Variants of a minibinder against a Moritella UPF0102 protein

The target is the UPF0102 protein NVI5450_2525 from Moritella.

Target sequence: MRTRTLKLKQPRKRGEYFEGIAADFLQRQGLIILARNFACRQGEIDLICQHGASSDVKSTTALPTLVFVEVKYRQYTHYGGAISAIPVTKQRKLRYTAQYYMVRNGINENYTPCRFDVIAIEGSSDNIQWITNAF

Starting binder sequence: SERLRREARRELQAALREAQRLQREVKRRPRAVAAKLRELKRQRSEFFRKYPDEIKEAFADEFQELVWLVFQIQRQL

Predicted starting complex, target first:
Amino acid sequence: MRTRTLKLKQPRKRGEYFEGIAADFLQRQGLIILARNFACRQGEIDLICQHGASSDVKSTTALPTLVFVEVKYRQYTHYGGAISAIPVTKQRKLRYTAQYYMVRNGINENYTPCRFDVIAIEGSSDNIQWITNAF
Amino acid sequence: SERLRREARRELQAALREAQRLQREVKRRPRAVAAKLRELKRQRSEFFRKYPDEIKEAFADEFQELVWLVFQIQRQL
Repeated sequence: MRTRTLKLKQPRKRGEYFEGIAADFLQRQGLIILARNFACRQGEIDLICQHGASSDVKSTTALPTLVFVEVKYRQYTHYGGAISAIPVTKQRKLRYTAQYYMVRNGINENYTPCRFDVIAIEGSSDNIQWITNAF
Repeated sequence: SERLRREARRELQAALREAQRLQREVKRRPRAVAAKLRELKRQRSEFFRKYPDEIKEAFADEFQELVWLVFQIQRQL
């Protein structure tokens, strides 16, 4: 039996697969995908989403929330399946990249709720943790 | 057009000079810098809305530098 892992020669292609799984999961949760792999000189964000754009139970008075998503993959569970925290240096790059996205798209950060989430995928595509407000 | 490009360059360079000045002053005069940073943020956002895509692409590097400086100053406040 041939191992599929040995045929994946590009880490970016593997990342795109899991980002696709995360995007599909988030869409099933009612989020709208606004951008994938948004990058600037100082950083990159895996997924940018909107939450609350279509009516949900409690969305009639709230502005849609802009959700910046980091996708993490671990093949096997370590230490009871906990997902390691995003390093402070990476958090800074994500916050900068998010601000750049907002400015470039005419989004006023003072009037637009936003948050940073993590999608953690472990072992298989069915083991997904969605951690809201991860930092 | 050449007129819009000259205007955009002038505005962006002025904003960059102001950002660099505020970065030098933020630790000594944080309240004064915070007040001026709010106006600089408004100018940054207006620049991107004001000019057509051709101009925004022509000055993309300078614009990213402005966004970066503003971000760094904000972190120090």

Nothing here rests on measurement; every structure and every effect on binding is predicted.

Round 1 makes the mutation F71E in the binder's third helix, where Phe71 rests against target Arg95 and Tyr96. The predicted verdict is strongly destabilizing for binding. The variant cannot be placed reliably on the target, which suggests that a carboxylate cannot replace the ring's broad nonpolar surface, even beside an arginine. The starting design remains the reference, the best so far and the basis of the next variant.

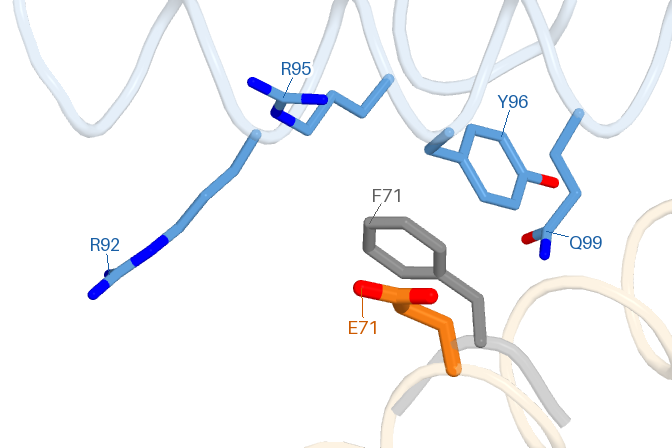
F71E beside target Arg92, Arg95, Tyr96 and Gln99, with the old side chain gray, the new one orange and target residues blue. Only one of the repeated predictions is pictured each time, with dashes for its possible hydrogen bonds; only those that persist from model to model count as bonds in the text.

Round 2 tests R75Q, one helical turn along, where binder Arg75 lies against the likewise positive target Arg92. The mutation is predicted to stabilize the complex. Gln75 makes no lasting target contact, so the gain probably comes from relieving charge repulsion. This variant becomes the reference.

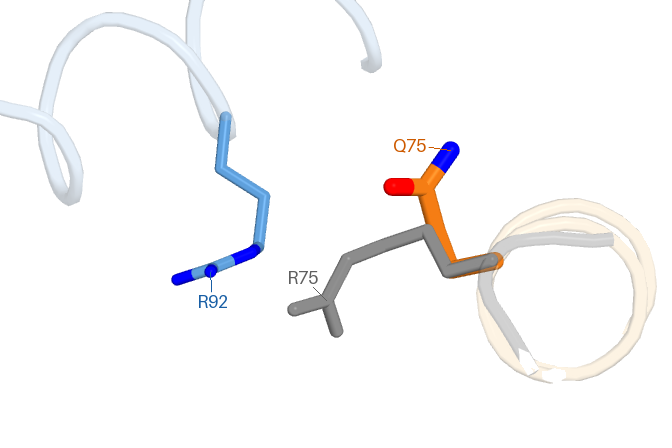
R75Q beside target Arg92.

Round 3 combines E65R, V67A and F71V. In the reference, binder Glu65 grazes target Arg41, Val67 meets target Tyr96 and Tyr100, and Phe71 lies against target Arg92, Arg95 and Tyr96. The modelled interface afterward is plausibly far less stable. No dependable arrangement emerges. Shrinking two nonpolar side chains and putting a positive charge near target Arg41 could each contribute, and the reference stands.

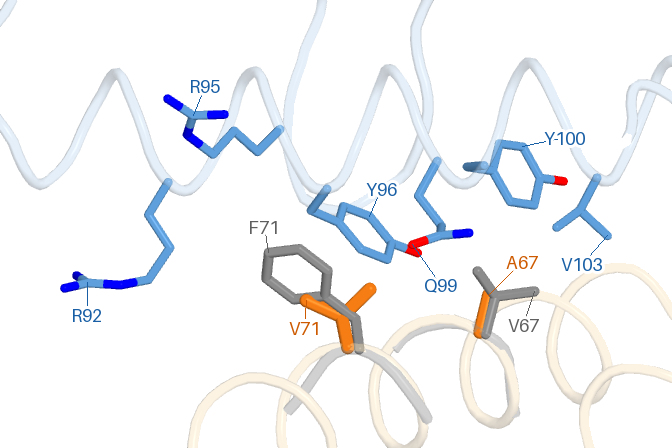
F71V and V67A, overlaid on the earlier pose, with target Arg92, Arg95, Tyr96 and Tyr100.

Round 4 introduces Q75E at binder Gln75, which has no persistent partner on the target. The computed verdict is stabilizing for binding. Glu75 rests against target Arg92 and forms a salt bridge with it. The progression from positive to neutral to negative, improving at each step, points to charge complementarity. Glu75 is carried forward in the new reference.

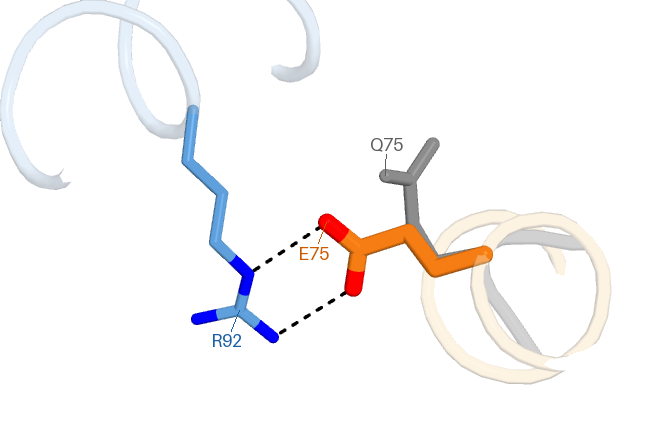
Q75E beside target Arg92.

Round 5 makes D61W, where binder Asp61 only brushes target Arg41. The predicted outcome leaves the complex about as stable as before. Trp61 lies against that arginine, but the added contact brings no evident benefit, and the reference keeps Asp61.

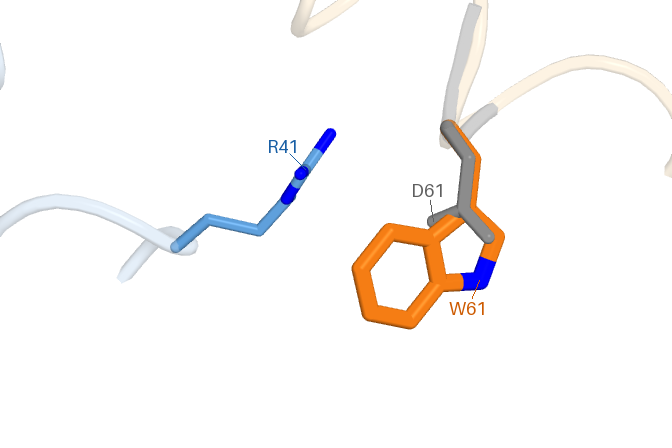
D61W beside target Arg41.

Round 6 applies F71E to the current reference, in which binder Phe71 contacts target Arg92, Arg95 and Tyr96. The resulting interface is expected to be much less stable. Again the binder finds no well-defined position, and Phe71 stays. Glutamate suits position 75 but not 71, probably because this site depends on packing more than on charge.

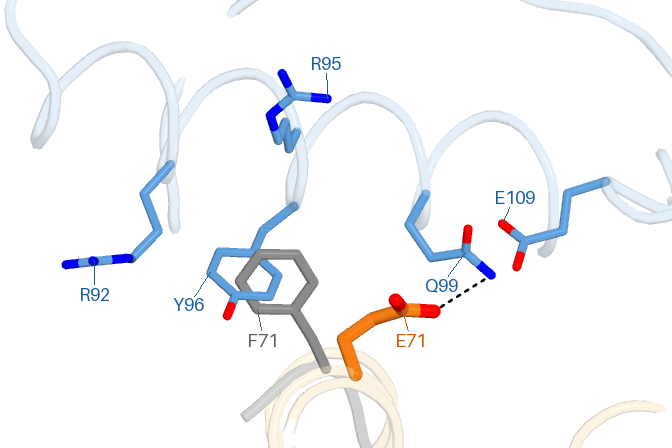
F71E among target Arg92, Arg95, Tyr96, Gln99 and Glu109.

Round 7 joins K41R, F63W and Q74G. Binder Lys41, in the second helix, forms a salt bridge with target Glu109, while Phe63 touches target Val103 and Gln74 skims target Gln99 and Glu109. The predicted verdict is strongly destabilizing for binding. The binder's new Arg41 keeps the bridge, but Trp63 and Gly74 have no lasting partners. Elsewhere, binder Phe48 gains contact with target Val103, and Glu75 gains a bridge to target Arg95 while losing its packing against target Arg92. Lost contact at position 63 or glycine's tendency to loosen a helix may be responsible. None of the mutations is kept.

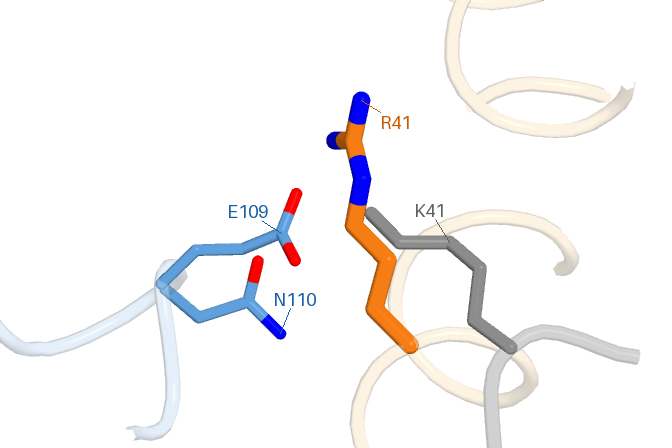
Binder mutation K41R beside target Glu109 and Asn110.

Round 8 combines K41H, F71W and E75D. Binder Lys41 and Glu75 pair with target Glu109 and Arg92, respectively, and Phe71 sits against target Arg92, Arg95 and Tyr96. Together the mutations are predicted to destabilize the complex severely. No trustworthy placement results, so the cause is uncertain: the larger ring may fit poorly, or the salt bridges may suffer. The reference is unchanged.

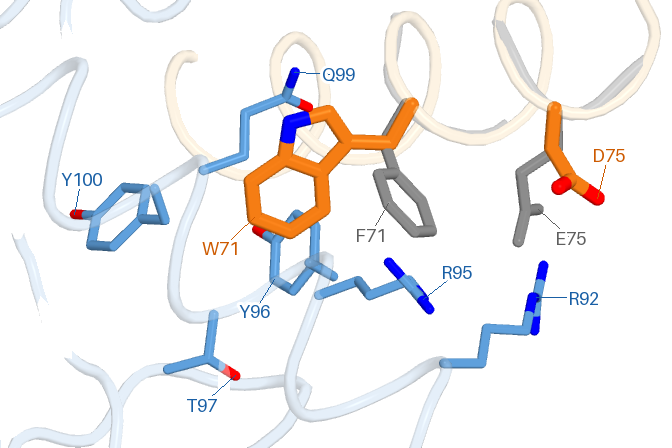
F71W and E75D, overlaid on the earlier pose, with target Arg92, Arg95, Tyr96 and their neighbors.

Round 9 tests F48E in the second helix, where binder Phe48 leans on target Arg104. The modelled interface after F48E is plausibly far less stable. Glu48 touches target Val103 and Arg104 and forms a salt bridge with the latter, while binder Lys41 loses its bridge to target Glu109. The new ion pair apparently cannot repay the loss of nonpolar surface and the cost of drawing a charge out of water. The reference keeps Phe48.

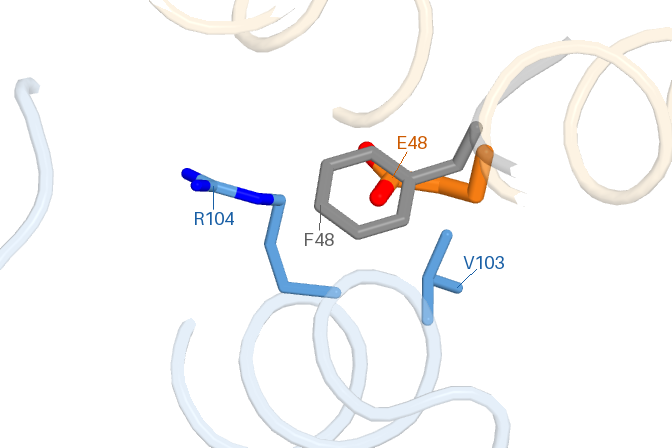
F48E beside target Val103 and Arg104.

Round 10 brings together L16E, R49K and V67R. Binder Leu16 and Arg49 have no regular target contacts, whereas Val67 sits against target Tyr100. The computed verdict is heavily destabilizing for binding. The variant has no reliable docked arrangement and is set aside. A long, charged side chain may be unsuitable at position 67, although L16E could also disturb the binder's own fold.

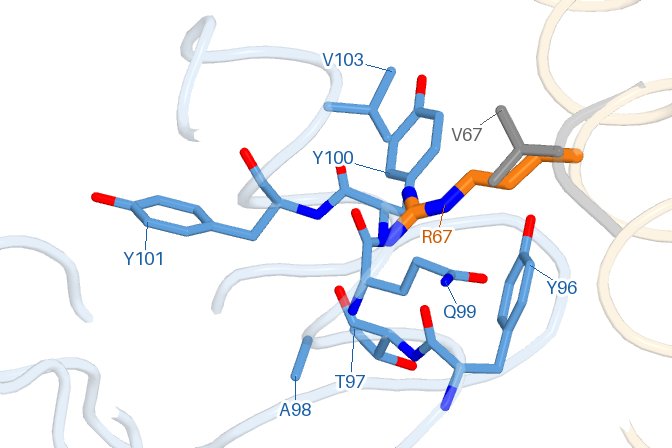
V67R, overlaid on the earlier pose, with target Tyr96, Gln99, Tyr100, Val103 and their neighbors.

Round 11 combines F63M, W68A and E75D. Binder Phe63 contacts target Val103, Trp68 lies against target Gln42 and Tyr96, and Glu75 pairs with target Arg92. The predicted outcome is a greatly destabilized complex. Met63 and Ala68 only graze the former partners, and Asp75 keeps the salt bridge without the packing. Binder Lys41 gains packing against target Glu109, as do Phe48 and Val67 against target Val103, but this seemingly cannot offset the lost aromatic surface. No single mutation can be blamed, and the reference holds.

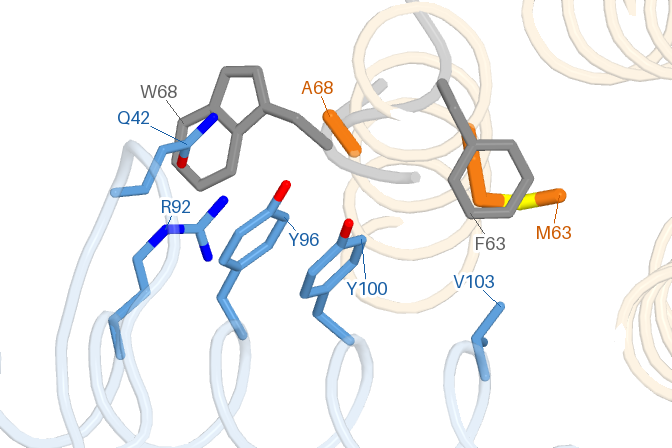
W68A and F63M with target Gln42, Arg92, Tyr96, Tyr100 and Val103.

Round 12 joins F48I, E65T and Q74V. Binder Phe48 rests on target Arg104, Glu65 forms a salt bridge with target Arg41, and Gln74 lightly touches target Gln99 and Glu109. The modelled interface afterward is plausibly more stable. Ile48 preserves the contact with target Arg104, Thr65 hydrogen-bonds to target Arg41, and Val74 has no lasting partner. Binder Lys41 loses its bridge to target Glu109, which therefore seems dispensable. These contacts do not explain the gain, and all three mutations pass into the new reference.

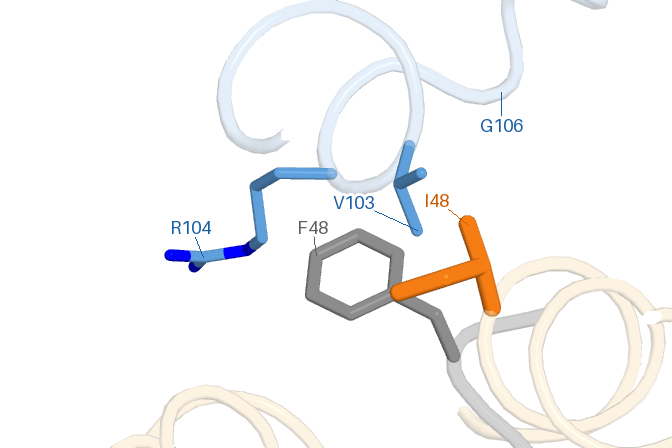
F48I beside target Val103, Arg104 and Gly106.

Round 13 makes E57D, shortening binder Glu57, which just reaches target Arg104. The predicted verdict is neutral for binding. Asp57 forms a salt bridge with that arginine, while binder Arg44 loses one with target Glu109. The two effects may cancel, and the reference keeps Glu57.

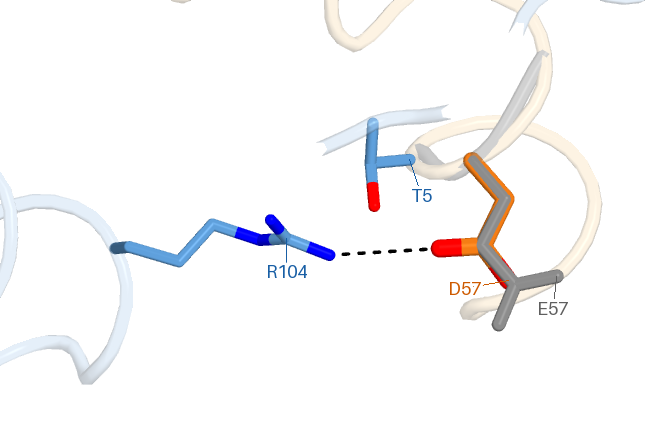
E57D with target Thr5 and Arg104, the old binder overlaid on the new pose.

Round 14 tests Q64I. Binder Gln64 fits against target Cys40, Arg41 and Tyr100 and hydrogen-bonds to the backbone of that arginine. The mutation is predicted to destabilize the complex greatly. Ile64 still touches target Arg41 and Tyr100, and its backbone hydrogen-bonds to target Tyr96, but the Cys40 contact and the bond to the target backbone are gone. The glutamine amide probably provides an anchor that a hydrocarbon cannot, and Gln64 stays.

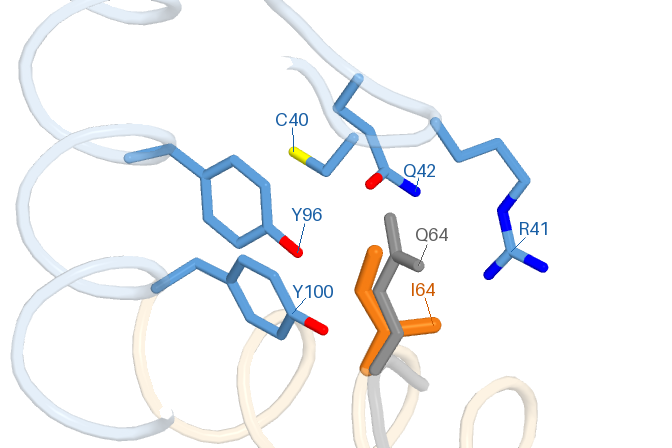
Q64I among target Cys40, Arg41, Gln42, Tyr96 and Tyr100.

Round 15 introduces A15R in the first helix, where binder Ala15 lies away from the target. The interface is expected to be about as stable as before. Arg15 also makes no lasting contact. Binder Arg44 loses its bridge to target Glu109, hinting that this pair contributes little. The mutation is not retained.

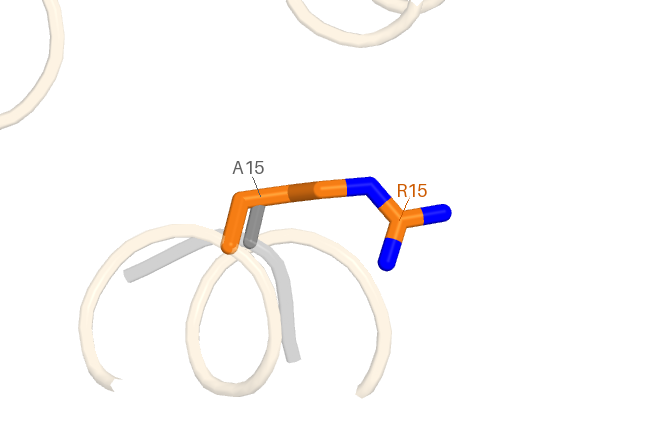
A15R, with no target residue near enough to be drawn.

Round 16 makes T65E, restoring the original residue where binder Thr65 hydrogen-bonds to target Arg41. The computed verdict is neutral for binding. Glu65 forms a salt bridge with the same arginine, so either polar partner seems adequate, and the gain in round 12 more likely involves F48I, Q74V or both. The reference keeps Thr65.

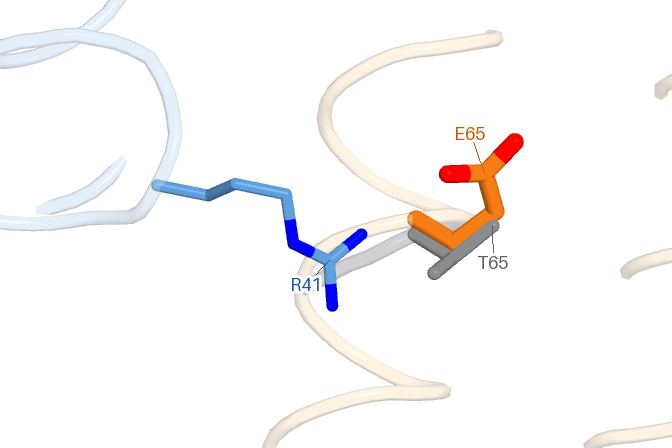
T65E beside target Arg41.

The best design overall is the round 12 variant, which differs from the start by F48I, E65T, Q74V and R75E. It is predicted to bind far better than the starting design, and its interface is modelled with confidence.

Final binder sequence: SERLRREARRELQAALREAQRLQREVKRRPRAVAAKLRELKRQRSEFIRKYPDEIKEAFADEFQTLVWLVFQIVEQL

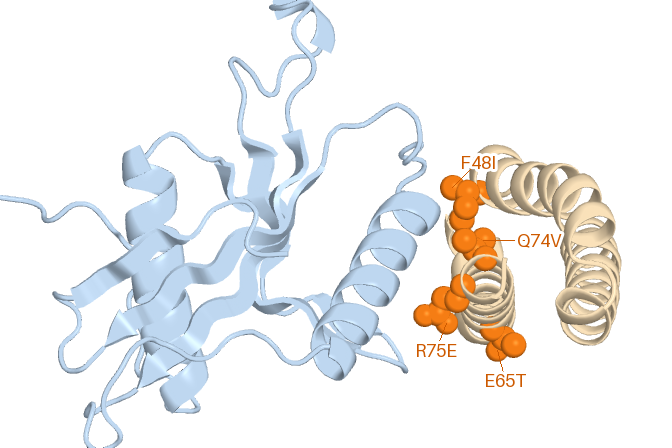
The whole final complex, with the target pale blue, the binder pale orange and side chains that differ from the start as orange spheres.

The predictions favor a binder whose third helix lays nonpolar side chains along the target's helical stretch from Arg92 to Arg104, with polar partners for the loop around target Arg41. The clearest preferences are binder Phe71 against target Arg92, Arg95 and Tyr96, Gln64 bonded to the backbone of target Arg41, and Glu75 opposite target Arg92. In the second helix, position 48 favors a nonpolar residue, isoleucine or phenylalanine, against target Arg104. Binder Phe63, Val67 and Trp68, which meet target Val103, Tyr100 and Tyr96 respectively, appear worth keeping, although they are changed only in combinations. Position 65 accepts threonine or glutamate.

The predictions disfavor a positive charge at binder position 75, glutamate at 48 or 71, and a hydrocarbon in place of the amide at 64. An extra contact or salt bridge, as at positions 61 and 57, brings no automatic gain. Although this site is rich in arginine, a negative charge is predicted to help where it replaces a repelling or idle side chain beside target Arg92, and to hurt where it displaces nonpolar packing.